The target is the 10 kDa chaperonin.

Target sequence: MKAIGSHVIVRKVKEEVKSKSGLIVTDAHDSKIRYKLAEVLSVGDDVKDLKEGDQIYYDSAAESEIRIRGEKLSVIPDRGIVVRL

Starting binder sequence: SSLWKLPAEERKKILKEMLKELEPLKEEVKKIDDEEEREDIAANIYALEAATKAALKVGGGGMRAEEMLRYLKELQGQVDKGVAESEEERNQ

Computed backbone of the complex, before any changes:
């Protein structure tokens, strides 16, 4: 599996964020959450400063969903990545 | 590629400012009466806070601080609108 050009293929990661009143964190698959945590599976040849296995936050408004071998994954342009951990 | 670049000190300054702005926003969102709207906006406030804190932990390098700040302003607008609508309904 290889992302093309300036695109990245990622797998969403469940994130829990606690507030003082309890647990607020939503599932990374929740469509209402804009910035989602994910793991990088493949980077296009034009993508710099990212590698397979990196964790990122990305702008889900920029994502496209694909299915590879039965798994739902996300394709994101590199400009949609807002944080690299 | 289109990976982001701002001087690291500017990125850190923006991120710290965002955390300061996010704190009162957590209280303001509670004033929205509609449960679904309130919970949706709150979830994004906390998710943005998590992303902002993570970016600060890694020193701000490898993040798009200006894009994150723009989204914070969008969330502030959503809260302001929801609060105003809730107050209007209560006063009728």
């Amino acid at each position: 599996m290889k992302a093309i050009g300036s695109h990245v293929i990622v797998r969403k990661v469940k994130e829990e964020v606690k507030s003082k009143s309890g647990l607020i964190v939503t599932d990374a698959h929740d469509s209402k959450i804009r910035y989602k945590l994910a793991e990088v599976l493949s980077v296009g040849d034009d993508v710099k400063d990212l590698k397979e296995g990196d964790q990122i936050y990305y702008d889900s408004a920029a994502e496209s969903e694909i299915r590879i071998r039965g798994e739902k994954l996300s394709v994101i342009p590199d400009r949609g990545i807002v944080v690299r951990l | 590629s289109s990976l982001w670049k701002l001087p690291a000190e500017e990125r850190k300054k923006i991120l710290k400012e965002m955390l300061k702005e996010l704190e009162p926003l957590k209280e303001e969102v509670k004033k929205i009466d509609d449960e679904e709207e309130r919970e949706d906006i709150a979830a994004n406030i906390y998710a943005l806070e998590a992303a902002t804190k993570a970016a600060l932990k890694v020193g701000g390098g490898g993040m798009r601080a200006e894009e994150m700040l723009r989204y914070l302003k969008e969330l502030q607008g959503q809260v302001d609108k929801g609060v105003a609508e809730s107050e209007e309904e209560r006063n009728q």

The structures and binding effects described here, however plausible, are computed predictions rather than measurements.

## Variant 1

D40->A, A43->L and E67->Y are applied to the starting binder, the initial reference. Binder D40 forms a salt bridge with target K32, A43 grazes target I24 and I33, and the E67 backbone hydrogen-bonds to target Y35. Our calculations indicate that the set is neutral toward complex formation, so the reference stands. L43 packs against both isoleucines and Y67 keeps the backbone bond, but the salt bridge disappears and binder N44 leaves target I33. Gains and losses may cancel.

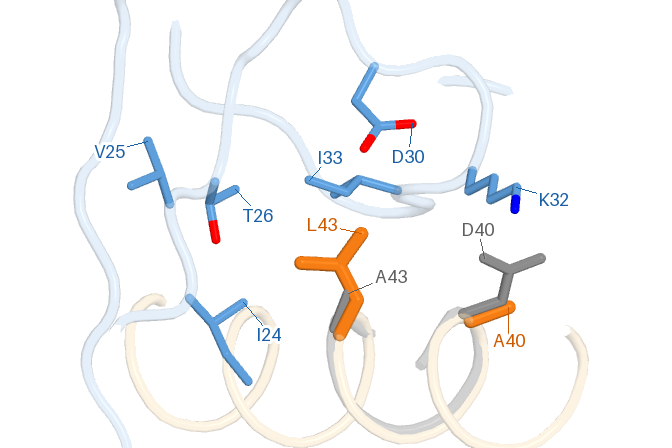
A43->L and D40->A near target I24, K32 and I33, with old side chains gray, new ones orange and target residues blue. In every panel, a dashed line is a polar contact in that particular model; the description keeps to bonds found in a majority of the models.

## Variant 2

K30->E reverses a charge in binder helix 1, at a position with no stable target contact. Predicted target engagement improves, and this variant becomes the reference. E30 makes no stable contact either, but binder Y46 gains packing on target K18 and a hydrogen bond to the target K20 backbone. Negative charge may suit this lysine-rich stretch, although any such effect is indirect.

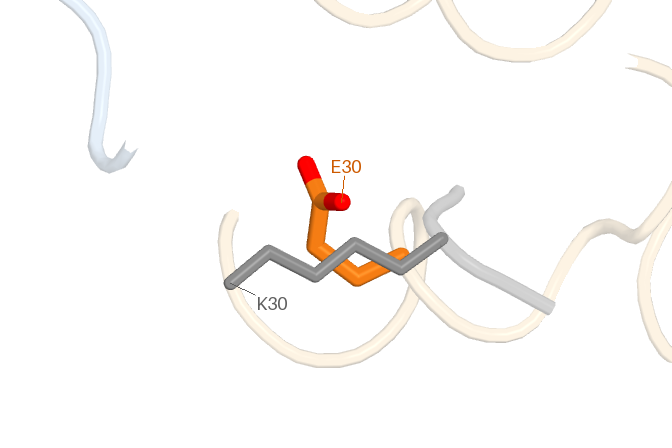
K30->E, with no target residue close enough to draw.

## Variant 3

A55->E replaces a helix 2 alanine that packs against target V83. The predicted effect on binding, judged against the reference, is a large reduction. E55 only brushes target V82 and V83. Despite new helix 1 contacts, binder M63, R64 and M68 lose interactions along target V82 to R84. A carboxylate probably fits poorly against this nonpolar patch.

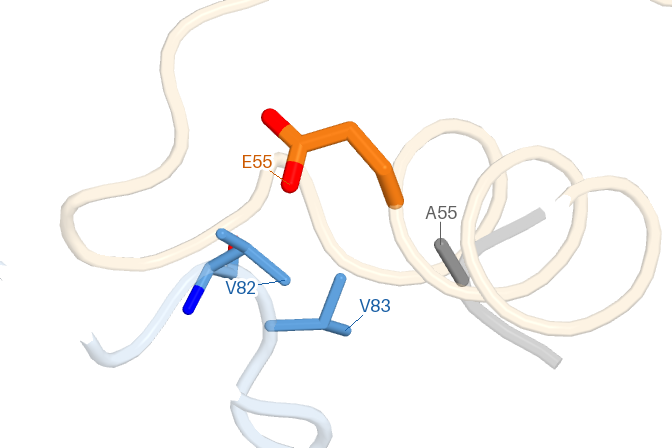
A55->E beside target V82 and V83.

## Variant 4

Y71->H alters a helix 3 residue lying against target R34 and Y35. The calculations indicate that it disfavors complex formation. H71 keeps both partners, and the binder E67 backbone gains a hydrogen bond to target Y35. The contacts do not explain the decline, though the smaller, more polar ring may cover this surface less well.

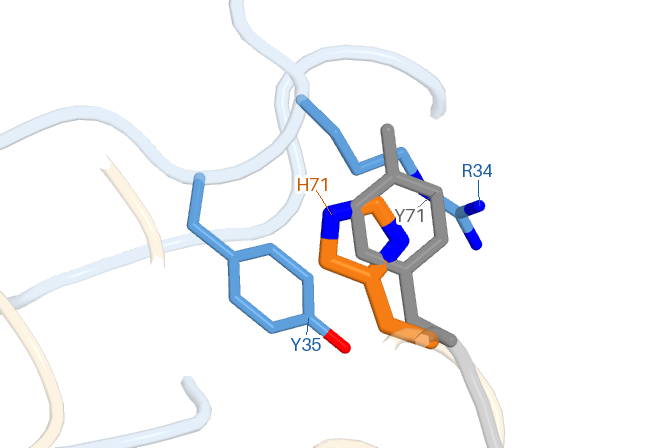
Y71->H beside target R34 and Y35.

## Variant 5

L3->I, A43->I and E74->R are combined. Binder L3 rests on target D78, A43 contacts target I24 and H29, and E74 forms a salt bridge with target R34. Modelled engagement falls below that of the reference. I3 retains its contact and I43 packs on target I24 and I33, while R74 places positive charge beside target R34. Repulsion is a plausible cause, but it is not tested separately.

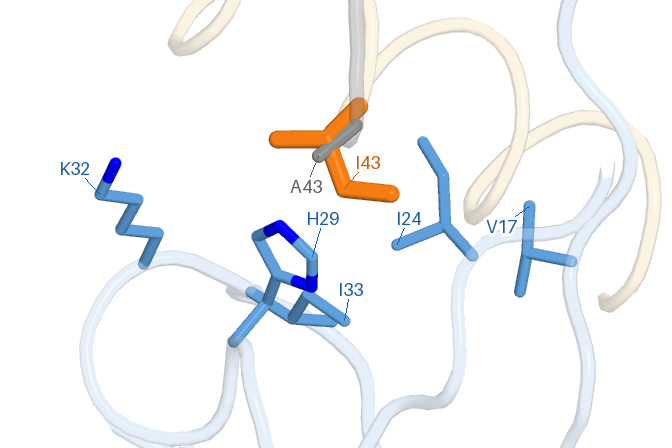
A43->I among target I24, H29, K32 and I33.

## Variant 6

N44->R replaces a helix 2 amide that hydrogen-bonds to the backbone of target K32 and R34 and packs on target I33. The expected effect on binding is a reduction. R44 bonds to and packs on target K32, bringing like charges together, and loses the other partners. The short, neutral amide seems better suited to bridging this stretch of backbone.

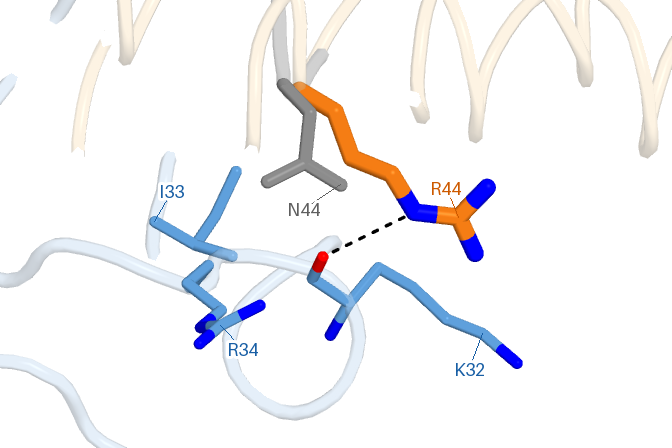
N44->R beside target K32, I33 and R34.

## Variant 7

A42->V, R64->Y and E67->Y are introduced together. Binder A42 and E67 lightly touch target I24 and Y35, respectively, while R64 packs on target R79 and V82 and hydrogen-bonds to the backbone of both. Our calculations indicate that the combination strongly disfavors complex formation. V42 and Y67 remain marginal, and Y64 keeps only the packing on target R79. The lost hydrogen bonds are the likeliest cause, though the mutations are not separated.

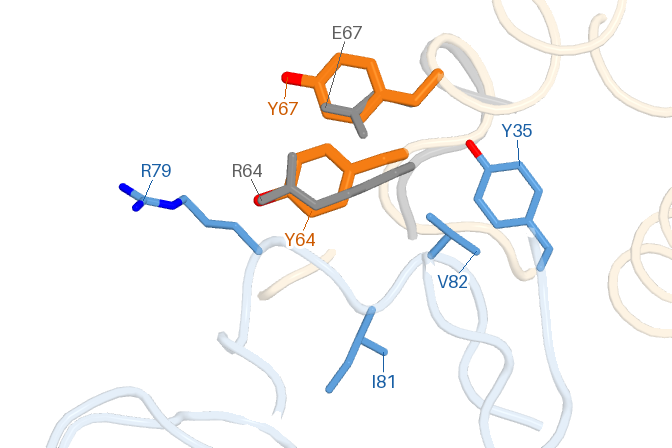
R64->Y and E67->Y near target Y35, R79 and V82.

## Variant 8

A51->P changes a helix 2 residue packed against target Y57. Predicted engagement is reduced relative to the reference. P51 contacts both target Y35 and Y57, but binder M63 loses its packing on target R84. Proline lacks the amide hydrogen that a helix uses for backbone bonding, so distortion may outweigh the added contact.

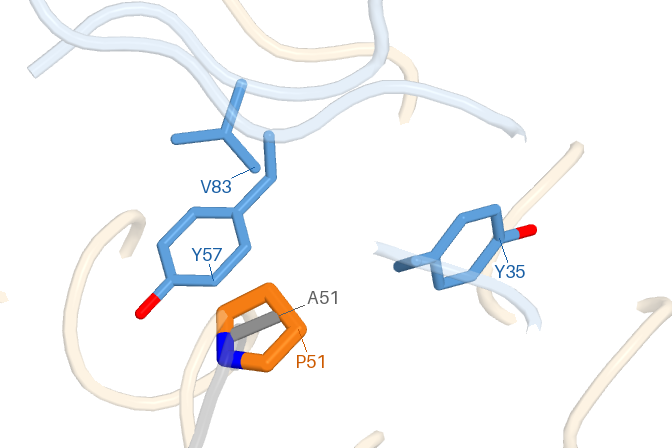
A51->P beside target Y35, Y57 and V83.

## Variant 9

E9->A, E36->R and A47->V are combined. Binder E9 and E36 have no persistent target partners, and A47 packs on target I33. The computed effect on binding is an improvement, and all three mutations pass into the new reference. A9 and R36 remain out of contact, while V47 reaches target Y35 as well as I33. Better filling of this hydrophobic site is plausible, although the charge changes may also contribute.

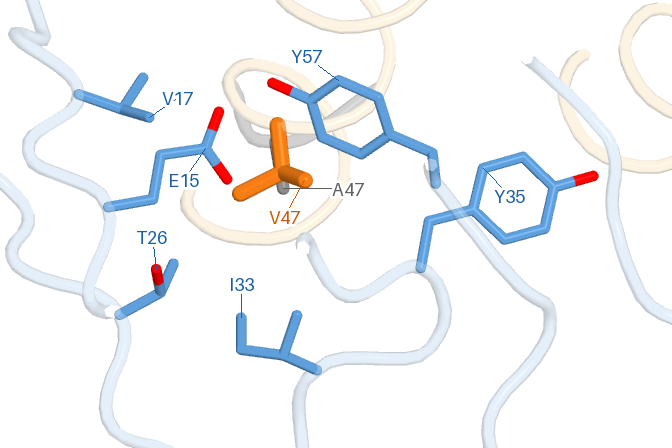
A47->V near target V17, I33, Y35 and Y57.

## Variant 10

G60->D adds a side chain in the binder loop after helix 2, where the glycine makes no lasting target contact. The calculations indicate no appreciable change in complex formation, and the reference is retained. D60 just reaches target R84 without forming a salt bridge, suggesting a tolerant, peripheral position.

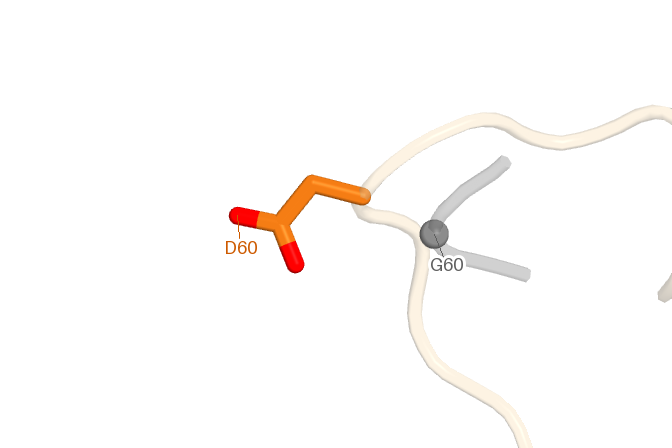
G60->D, with no target residue within drawing range.

## Variant 11

G61->A modifies the next loop residue, whose backbone hydrogen-bonds to that of target R84. Modelled engagement is weaker than for the reference. A61 loses this bond, and the salt bridge between binder E27 and target K20 also disappears. The loop may need a backbone conformation that glycine adopts more easily.

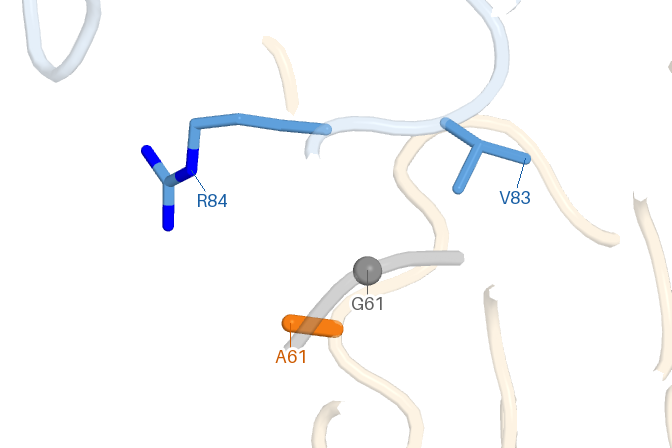
G61->A beside target V83 and R84.

## Variant 12

W4->D replaces a tryptophan near the binder's N-terminus that packs against target D49 and R84. Judged against the reference, the predicted effect on binding is a large reduction. D4 finds no stable partner, and the binder docks differently. The broad indole ring probably helps fix the binder's orientation.

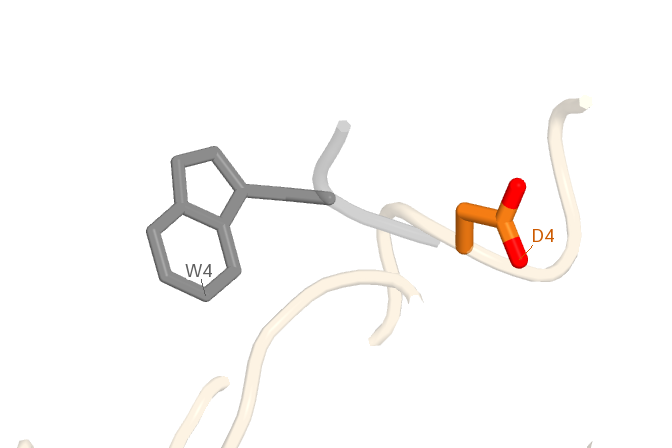
W4->D, with the reference overlaid on the variant's pose and no target residue near enough to draw.

## Variant 13

G62->L enlarges a binder loop residue that grazes target V82. Our calculations indicate that it is neutral toward complex formation, and it is not carried forward. L62 remains at the margin. Binder E39, A54 and R64 gain packing on target L23, L85 and I81, respectively, while binder M68 leaves target Y35. These shifts apparently bring no net benefit.

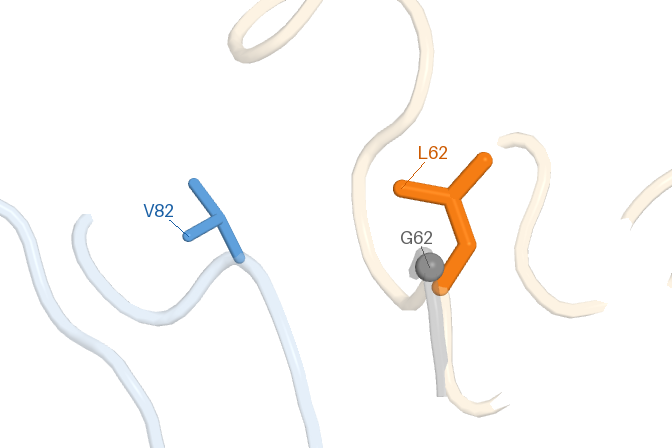
G62->L beside target V82.

## Variant 14

A54->Y places an aromatic ring in helix 2, where alanine lightly contacts target Y57 and L85. Computed engagement declines. Y54 packs on both residues, but binder A43 separates from target I24. The bulky ring may displace the helix enough to loosen packing farther along it.

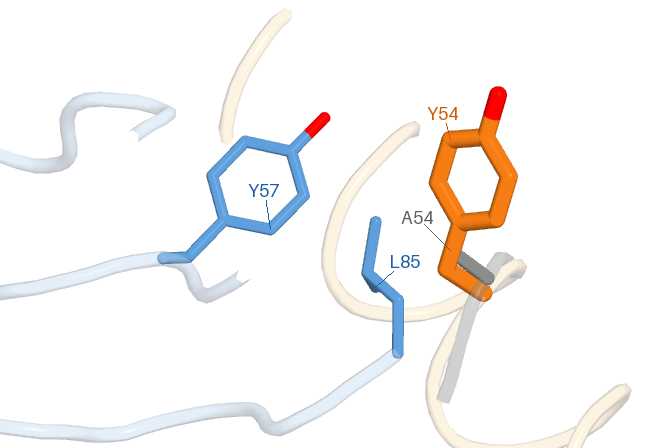
A54->Y beside target Y57 and L85.

## Variant 15

N44->Y, A55->E and V58->I all alter helix 2. Binder N44 bonds to the backbone of target K32 and R34, while A55 and V58 pack on target V83 and L85, respectively. The expected effect on binding is a large reduction. The complex cannot be modelled reliably, so no new contacts can be assigned. A55->E is strongly unfavorable alone and may suffice to explain the result.

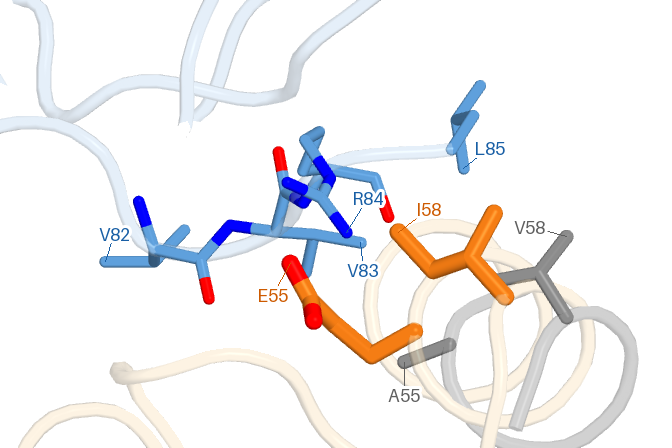
V58->I and A55->E near target V82 to L85, with the variant overlaid on the reference pose.

## Variant 16

R64->Q shortens and neutralizes the binder loop residue that packs on and hydrogen-bonds to target R79 and V82. The calculations indicate that it disfavors complex formation. Q64 keeps the bond to R79 and the packing on V82, but loses the packing on R79 and the backbone bond to V82. Contacts elsewhere are both gained and lost. Arginine's length may help it hold both partners fully.

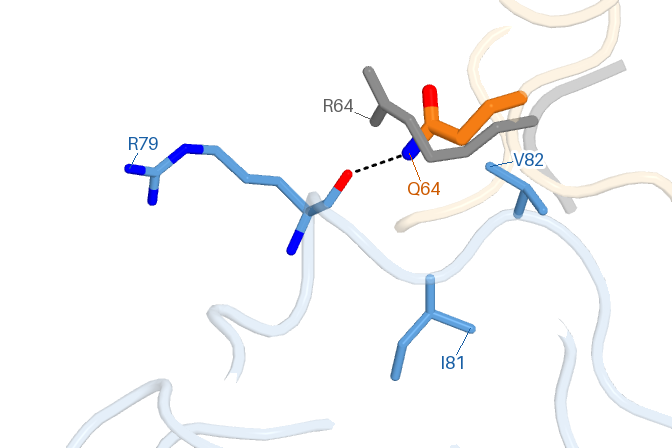
R64->Q beside target R79, I81 and V82.

## Variant 17

S1->L and A50->S accompany R64->Q. Binder S1 brushes target K48, A50 sits loosely by target E15, V17 and Y57, and R64 engages target R79 and V82. Predicted engagement is lower than for the reference. L1 and S50 make only glancing contacts, and Q64 holds target V82 but releases R79. The result resembles that of R64->Q alone, with no sign of compensation.

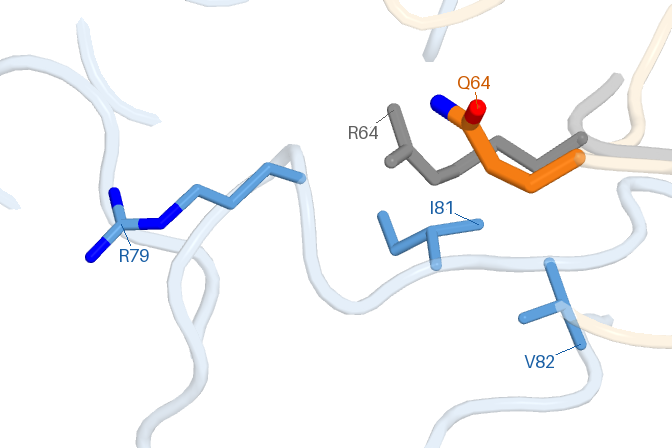
R64->Q in this combination, near target R79, I81 and V82.

## Variant 18

A43->V, N44->R and V58->A are combined. Binder A43 packs on target I24, N44 bridges the backbone of target K32 and R34, and V58 packs on target L85. The computed effect on binding is a large reduction. V43 shifts to target H29 and I33, R44 keeps only the bond to target K32, and A58 still reaches target L85. Binder V47 and M63 also lose packing. N44->R is unfavorable alone, and the other mutations may deepen the loss.

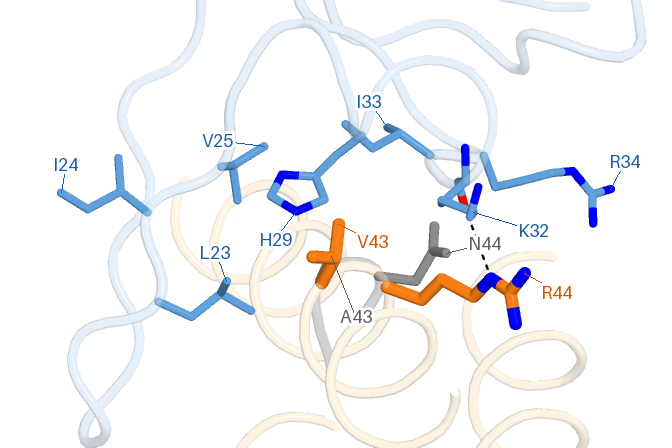
A43->V and N44->R near target I24, H29 and K32 to R34.

## Variant 19

W4->R puts a long cationic side chain in place of the binder tryptophan resting on target D49 and R84. Our calculations indicate that it strongly disfavors complex formation. R4 makes no lasting contact, even with target D49, and the binder adopts a different pose. Since either charge gives this result, the loss of the ring is the probable cause.

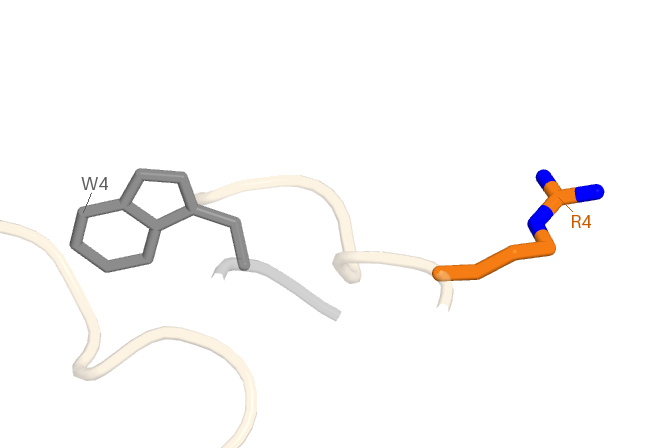
W4->R, with the reference overlaid on the variant's pose and no target residue in drawing range.

## Design and interface preferences

The best design is variant 9, which carries E9->A, K30->E, E36->R and A47->V. It is predicted to bind far better than the starting binder, with a confidently modelled interface.

Final binder sequence: SSLWKLPAAERKKILKEMLKELEPLKEEVEKIDDEREREDIAANIYVLEAATKAALKVGGGGMRAEEMLRYLKELQGQVDKGVAESEEERNQ

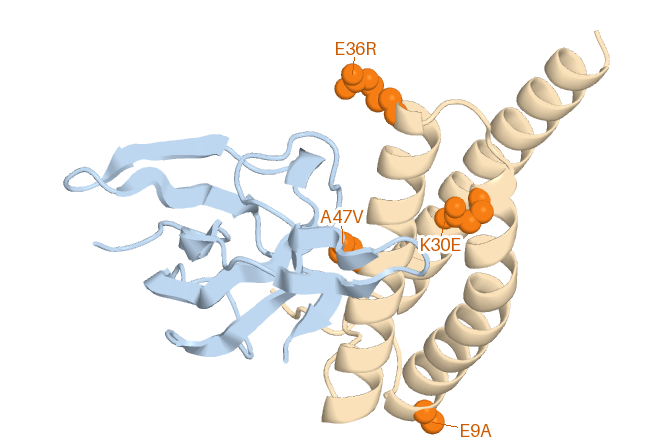
The final complex, with the target pale blue, the binder pale orange and the side chains that differ from the start as orange spheres.

The predictions favor compact side chains along binder helix 2: A51 against target Y57, A55 against target V83, A54 nearby and, tentatively, V47 against target I33 and Y35. Binder N44 supplies a short amide for the backbone of target K32 and R34. Target R34 and Y35 are covered by the ring of binder Y71, with acidic E74 pairing with that arginine.

Along the target's C-terminal segment, the models favor aromatic W4 on target D49 and R84, glycine at binder position 61 for backbone bonding, and the long R64 across target R79 and V82. Binder M63 and M68 add nonpolar packing there, although neither is varied. Glutamate is preferred to lysine at binder position 30, while positions 60 and 62 tolerate the substitutions tried.

The predictions argue against charge at binder position 4, a carboxylate at 55, proline at 51, a bulky ring at 54 and positive charge close to target K32 or, less certainly, R34. An added contact is not enough to improve predicted binding when existing packing or backbone hydrogen bonds are lost with it.